A nanobody against Streptomyces Beta-Ig-H3/fasciclin

The nanobody covered a surface of β-strands and adjoining loops on Beta-Ig-H3/fasciclin from Streptomyces. This surface combined a hydrophobic patch with charged side chains and a loop bearing a histidine and two glycines. Every structure and every effect on binding described here was predicted by computation, not measured.

Target sequence: MLTLARLARLGLAVGAAAVLAAGLSTSAQAATGALRYFSISGQEFRITNPSDNVCINLQVRPDLIANQTDKTMSVYSGADCTAFVLNLEPGRSVAHIGGPRSVRFIG

Starting nanobody: QLQLVESGGGLVQAGGSMRLSCAASGSISGYIVGWHRQAPGKQRELVAAIPGGSSIPDDSVKGRFTISRDNTKNTVYLQMNSLKVEDTAVYYCARSNGPGGVSDYWGQGTQVTVSS

Co-folded model of the target and the binder:
Amino acid sequence: MLTLARLARLGLAVGAAAVLAAGLSTSAQAATGALRYFSISGQEFRITNPSDNVCINLQVRPDLIANQTDKTMSVYSGADCTAFVLNLEPGRSVAHIGGPRSVRFIG
Amino acid sequence: QLQLVESGGGLVQAGGSMRLSCAASGSISGYIVGWHRQAPGKQRELVAAIPGGSSIPDDSVKGRFTISRDNTKNTVYLQMNSLKVEDTAVYYCARSNGPGGVSDYWGQGTQVTVSS
Repeated sequence: MLTLARLARLGLAVGAAAVLAAGLSTSAQAATGALRYFSISGQEFRITNPSDNVCINLQVRPDLIANQTDKTMSVYSGADCTAFVLNLEPGRSVAHIGGPRSVRFIG
Repeated sequence: QLQLVESGGGLVQAGGSMRLSCAASGSISGYIVGWHRQAPGKQRELVAAIPGGSSIPDDSVKGRFTISRDNTKNTVYLQMNSLKVEDTAVYYCARSNGPGGVSDYWGQGTQVTVSS
């Protein structure tokens, strides 16, 4: 879909040949669904349709993460996606994993 | 130091039901509690957690297993229905401890064996 209204991020047009046509690449620039993560006290944090292929620093160190998106998520114990811990597939959840600090969806 | 003791495991035929209990020696109120399992040759995996107000079952057991807790009795339950042979594992109860989770409390485990 190429629409230019809100477009800086969606400007992944099909090519120059279609600087105008390329919106379709609707792209795999975001996962669909929600990343849900929970502090040790059970407070929920949620990111809907998180961007893929970029590092996301979490607002708290969670004790439970549920990947309710359609994409695999890499989990890191350090900020800025340092110190890889595990990959969490769509639909999977983990708890008691040492309080990770950042994640990246693989698109 | 908090102790967690699982019970209720055993042998059950596929398609059957079983309820596991986890008795805590102290409070579980205000903490994330959950059930994990480890099948032979596999990594331990989360089965279901209850982080406060709502339960989070893993998709592998969604619709078949239900976690619940009774904070007044410091007890966590796992109701397992429609059991499959691949549910055979040692089941562990766990409670969070603090940020980072390094010293979380874990039970000794209870064996569940599902026969075909």

Residues are numbered sequentially along each chain, not by an antibody scheme. In the starting model, binder Ile32, Ala49, Pro51 and Ile56 covered the patch around target Phe38 and Leu64. Binder Glu45 and Asp58 formed salt bridges with target Arg92, while binder His36, Asp104 and Trp106 lay against target His96. Each mutant was made from, and compared with, the best design so far, called the parent.

1. R95S, at the base of CDR3, left predicted affinity about the same. Both arginine and serine only grazed target His96, which suggests that the long, charged side chain contributed little. Several contacts shifted elsewhere without net benefit, and the parent was kept.

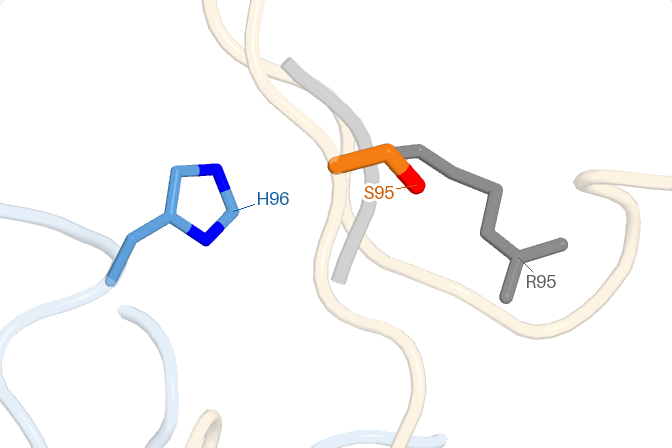
R95S beside target His96, with the old side chain in gray, the new one in orange and the target's residues in blue. These views use one predicted model apiece and draw its polar contacts as dashes; the text follows the consensus of the predictions, so the two can differ.

2. D58E, in CDR2, was expected to reduce affinity. Aspartate had formed a salt bridge with target Arg92 and a hydrogen bond to the backbone of target Ser93. Glutamate kept both and added contacts with Ser93, but binder Ile32 lost its packing against target Ile40, as did binder Trp106 against target His96. The extra methylene may have preserved the local pairing by displacing the rest of the binder.

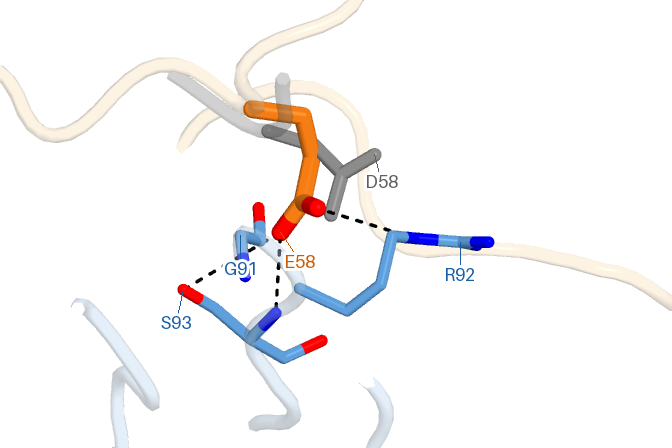
D58E with target Gly91, Arg92 and Ser93.

3. With P51L, in CDR2, predicted affinity fell sharply. Proline had rested against target Phe38 and Leu64, whereas the leucine mutant could not be placed reliably on the target. Although leucine is hydrophobic, the site probably depended on the compact ring of proline or on its restraint of the backbone.

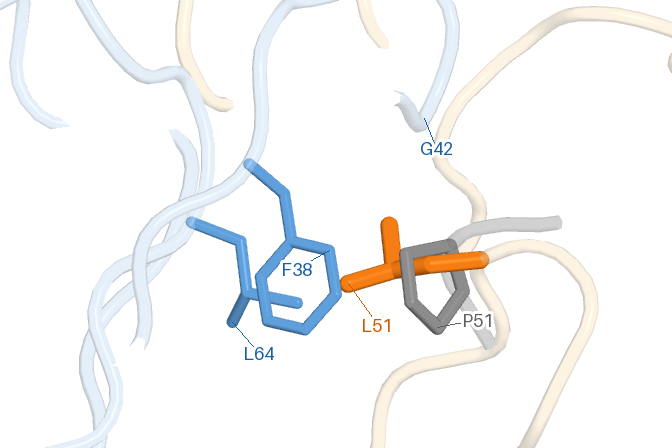
P51L, superimposed on the parent's pose, with target Phe38, Gly42 and Leu64.

4. The CDR3 mutant G101S underperformed in silico by a wide margin. Glycine had only brushed target Gly98, yet its replacement left no dependable model of the complex. So light a contact does not explain the loss; the loop may have needed a backbone conformation or a close approach that glycine allows.

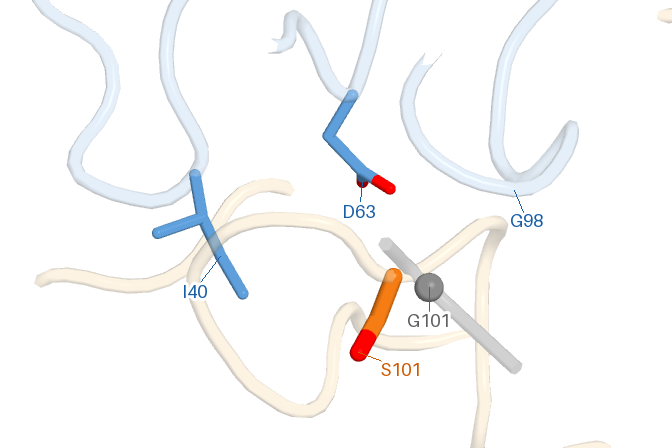
G101S, overlaid on the parent's pose, with target Ile40, Asp63 and Gly98.

5. D58G, in CDR2, was expected to hurt binding severely. It removed the carboxylate that had engaged target Arg92 and Ser93, and the binding mode became uncertain. Loss of this polar anchor, perhaps together with a more flexible backbone, was the likely cause.

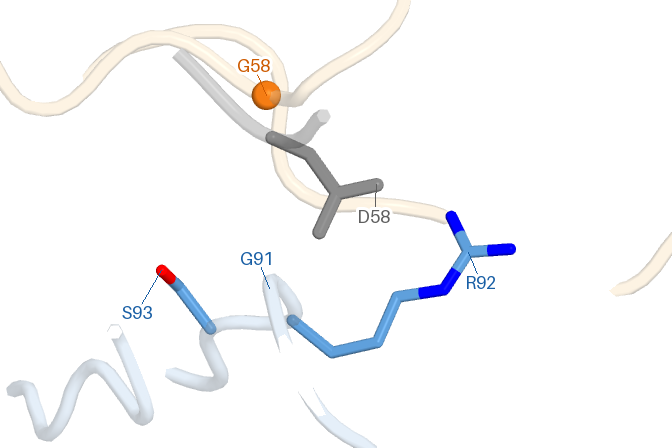
D58G with target Gly91, Arg92 and Ser93.

6. With D104A, in CDR3, predicted affinity rose sharply, and this mutant became the parent. Aspartate had packed against target His96 and hydrogen-bonded to it, but had also sat close to the negatively charged target Asp63. Alanine kept the packing alone. Relief of the repulsion between two carboxylates apparently outweighed the lost hydrogen bond.

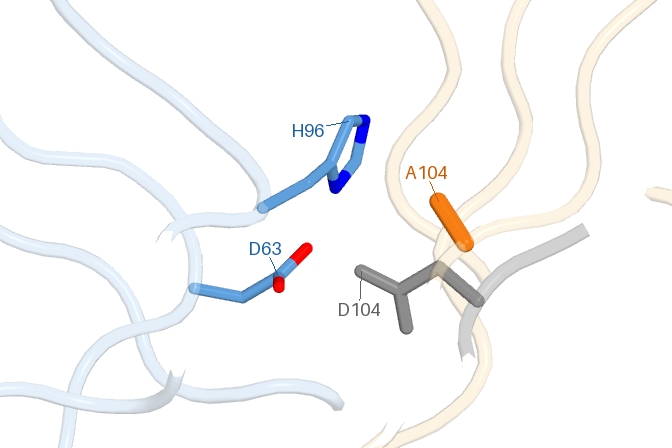
D104A with target Asp63 and His96.

7. A104H, at the same CDR3 position, was expected to reduce affinity greatly, so alanine stayed. Both side chains lay against target His96, and the contacts therefore offered no explanation. The larger, polar imidazole may have been harder to accommodate than a methyl group.

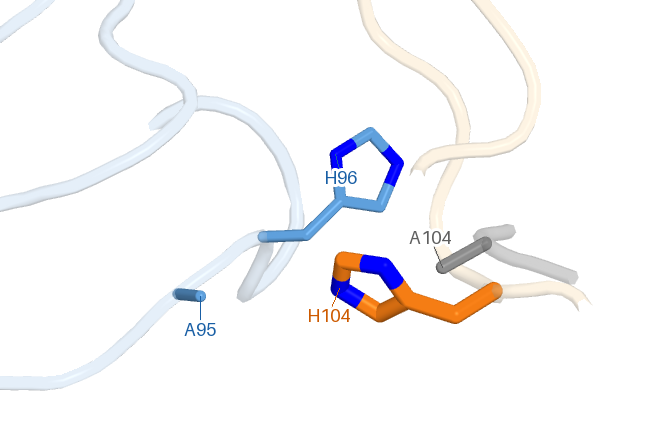
A104H with target Ala95 and His96.

8. The CDR3 replacement V102Y outperformed the parent in silico and was carried forward. Valine had made no consistent contact, whereas tyrosine lay against target Ile40, Arg61, Pro62, Asp63, Gly98 and Gly99. It also hydrogen-bonded to the backbone of Arg61, and its own backbone paired with that of Gly98. Binder Ser96 lost its packing against target Ile40, but a ring broad enough to reach several target loops seems to have more than compensated.

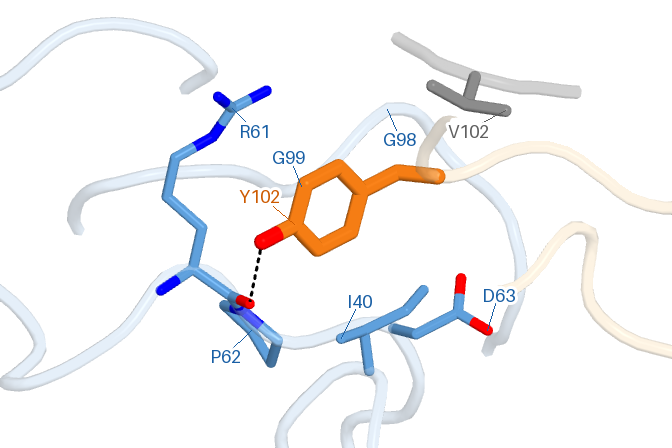
V102Y with target Ile40, Arg61, Pro62, Asp63, Gly98 and Gly99.

9. Predicted affinity fell with D58S, in CDR2. Serine barely reached target Gly91, and both the salt bridge to target Arg92 and the hydrogen bond to target Ser93 disappeared. Together with the glutamate and glycine mutants, this suggested that the position needed both the charge and the short reach of aspartate.

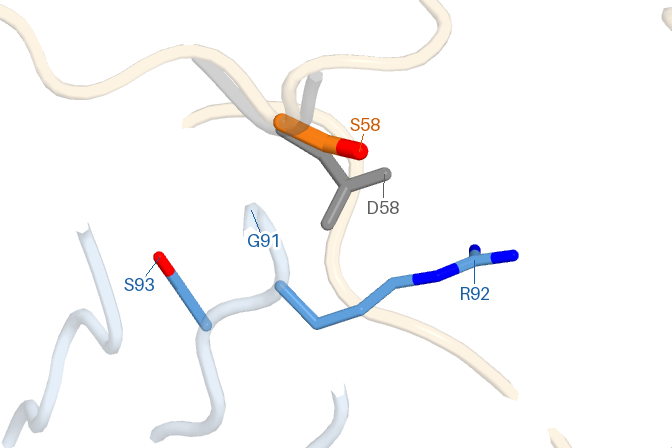
D58S with target Gly91, Arg92 and Ser93.

10. A104Y, in CDR3, underperformed in silico. Tyrosine retained the packing of alanine against target His96 and added hydrogen bonds to target Asp63 and the backbone of target Gly98. However, binder Tyr102 lost its own backbone hydrogen bond with Gly98. The second ring may have disturbed the first, so that additional contacts did not amount to a better interface.

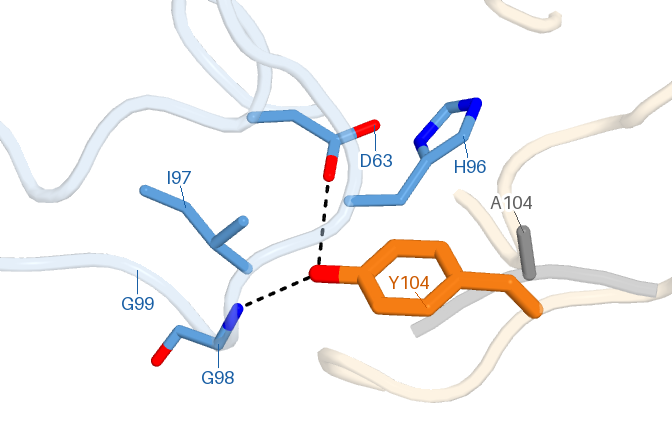
A104Y with target Asp63, His96, Ile97, Gly98 and Gly99.

11. S96V, in CDR3, was expected to hurt binding badly. In the parent, serine made only glancing contact with target Asp63 and His96; with valine, no reliable bound arrangement emerged. A β-branched, nonpolar side chain may have crowded this polar spot or altered the shape of the loop.

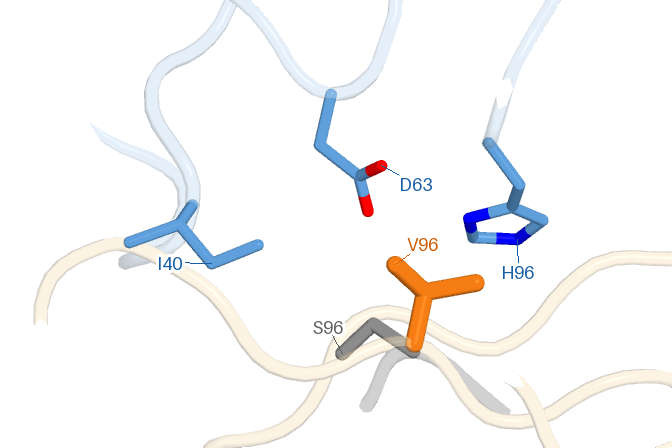
S96V, superimposed on the parent's pose, with target Ile40, Asp63 and His96.

12. G100P, in CDR3, performed about as well as the parent in silico and was not adopted. Glycine had no persistent contact, and proline just reached target Arg61, while binder Tyr102 lost its backbone hydrogen bond with target Gly98. That bond had also vanished in A104Y, so its loss alone was probably insufficient to explain that result.

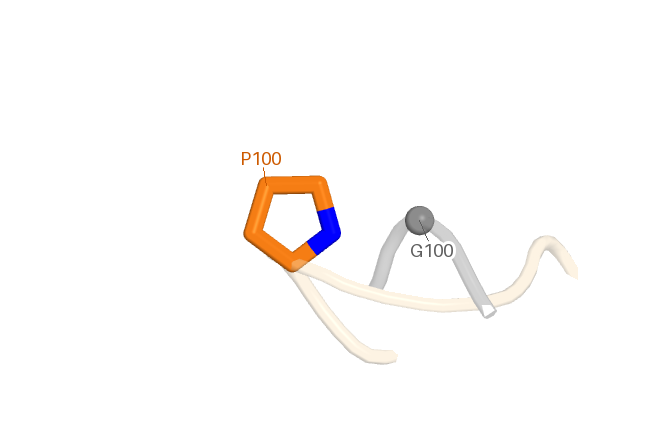
G100P, with the parent overlaid on the mutant's pose and no target residue near enough to draw.

13. P57Y, in CDR2, was expected to enhance affinity greatly, and the mutant became the parent. Proline had made no stable contact, and tyrosine merely skimmed target Gly91. The adjacent binder Ile56, however, gained packing against target Leu64 and Ala66, while binder Leu46 lost contact with target Val94. The benefit was probably indirect: replacing proline may have let the backbone settle Ile56 onto the hydrophobic patch.

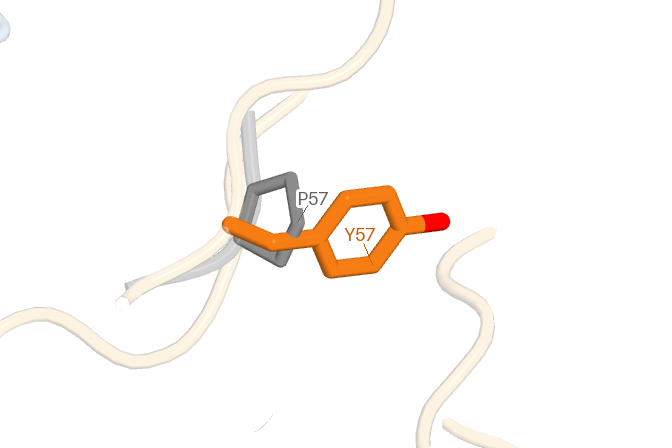
P57Y, with no target residue near enough to draw.

14. With S103P, in CDR3, predicted affinity fell. Serine had lightly touched target Asp63 and His96, and proline kept neither contact. Although binder Leu46 gained packing against target Ala95, binder Tyr102 lost its packing against target Ile40, Arg61 and Pro62. The rigid proline plausibly pulled the neighboring tyrosine out of position.

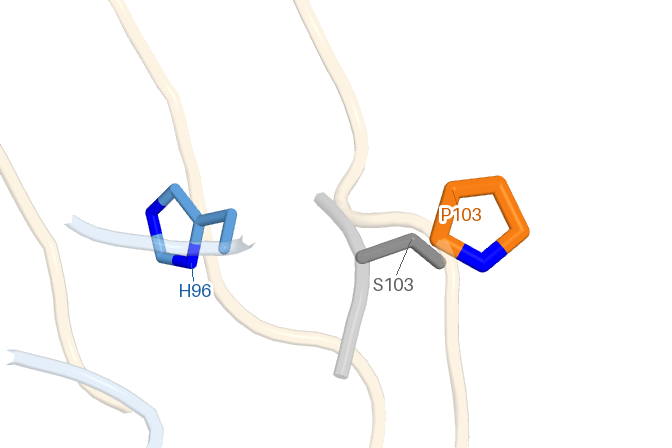
S103P with target His96.

15. P99I, in CDR3, was expected neither to help nor to hurt, and the parent was retained. Proline had no lasting contact, and isoleucine only brushed target Ile40, apparently burying too little surface to matter.

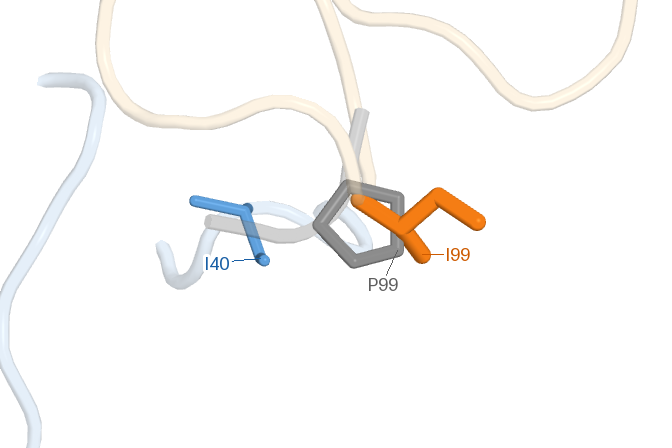
P99I with target Ile40.

16. P99R, at the same position, left predicted affinity essentially unchanged and was not adopted. Arginine likewise added only a marginal contact with target Ile40. The similar behavior of cyclic, branched and charged side chains suggested a tolerant position at the rim of the interface.

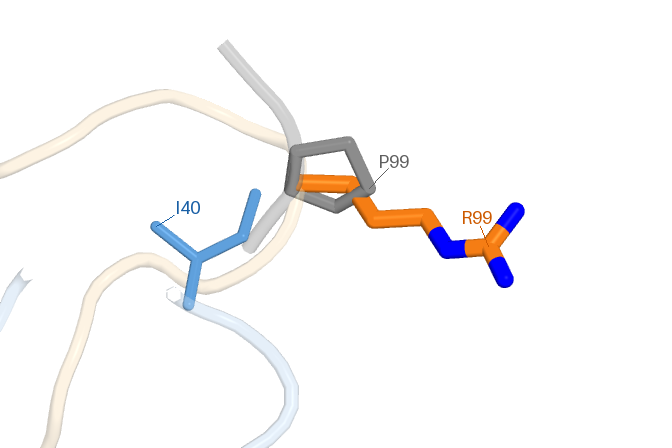
P99R with target Ile40.

The best design was mutant 13, which combined D104A, V102Y and P57Y. It far outperformed the starting nanobody in silico, and its interface was modelled with confidence.

Final nanobody: QLQLVESGGGLVQAGGSMRLSCAASGSISGYIVGWHRQAPGKQRELVAAIPGGSSIYDDSVKGRFTISRDNTKNTVYLQMNSLKVEDTAVYYCARSNGPGGYSAYWGQGTQVTVSS

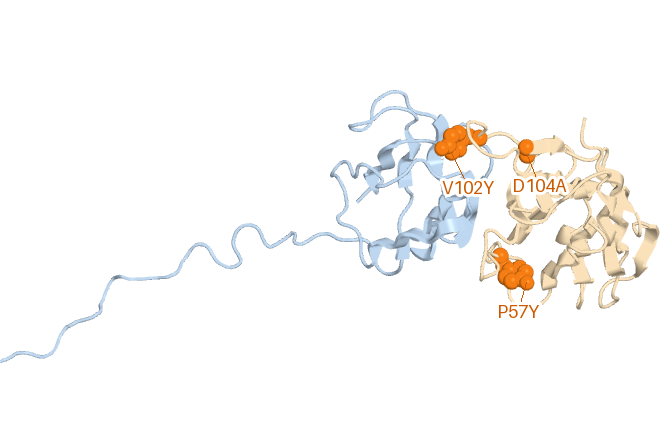
The whole final complex, with the target in pale blue, the binder in pale orange and the side chains that differ from the start as orange spheres.

The predictions favored a binder that engaged three parts of this target. On the hydrophobic patch of target Phe38, Leu64 and Ala66, they favored nonpolar cover from binder Ile32, Leu46, Ile56 and the compact Pro51, with tyrosine preferred to proline at the neighboring position 57. At target Arg92, they favored acidic partners, binder Glu45 and the short Asp58, beside a backbone hydrogen bond between binder Asp59 and target Gly91. Around target Asp63 and His96, they favored binder Tyr102 spanning the nearby loops, and the small, uncharged Ala104 lying against the histidine alongside binder Trp106.

In the binder, the predictions argued against an acidic or bulky residue at position 104, a longer or uncharged one at 58, and leucine at 51. They also disfavored serine at 101, valine at 96 and proline at 103, where the original small residues scarcely touched the target but probably maintained the shape of CDR3.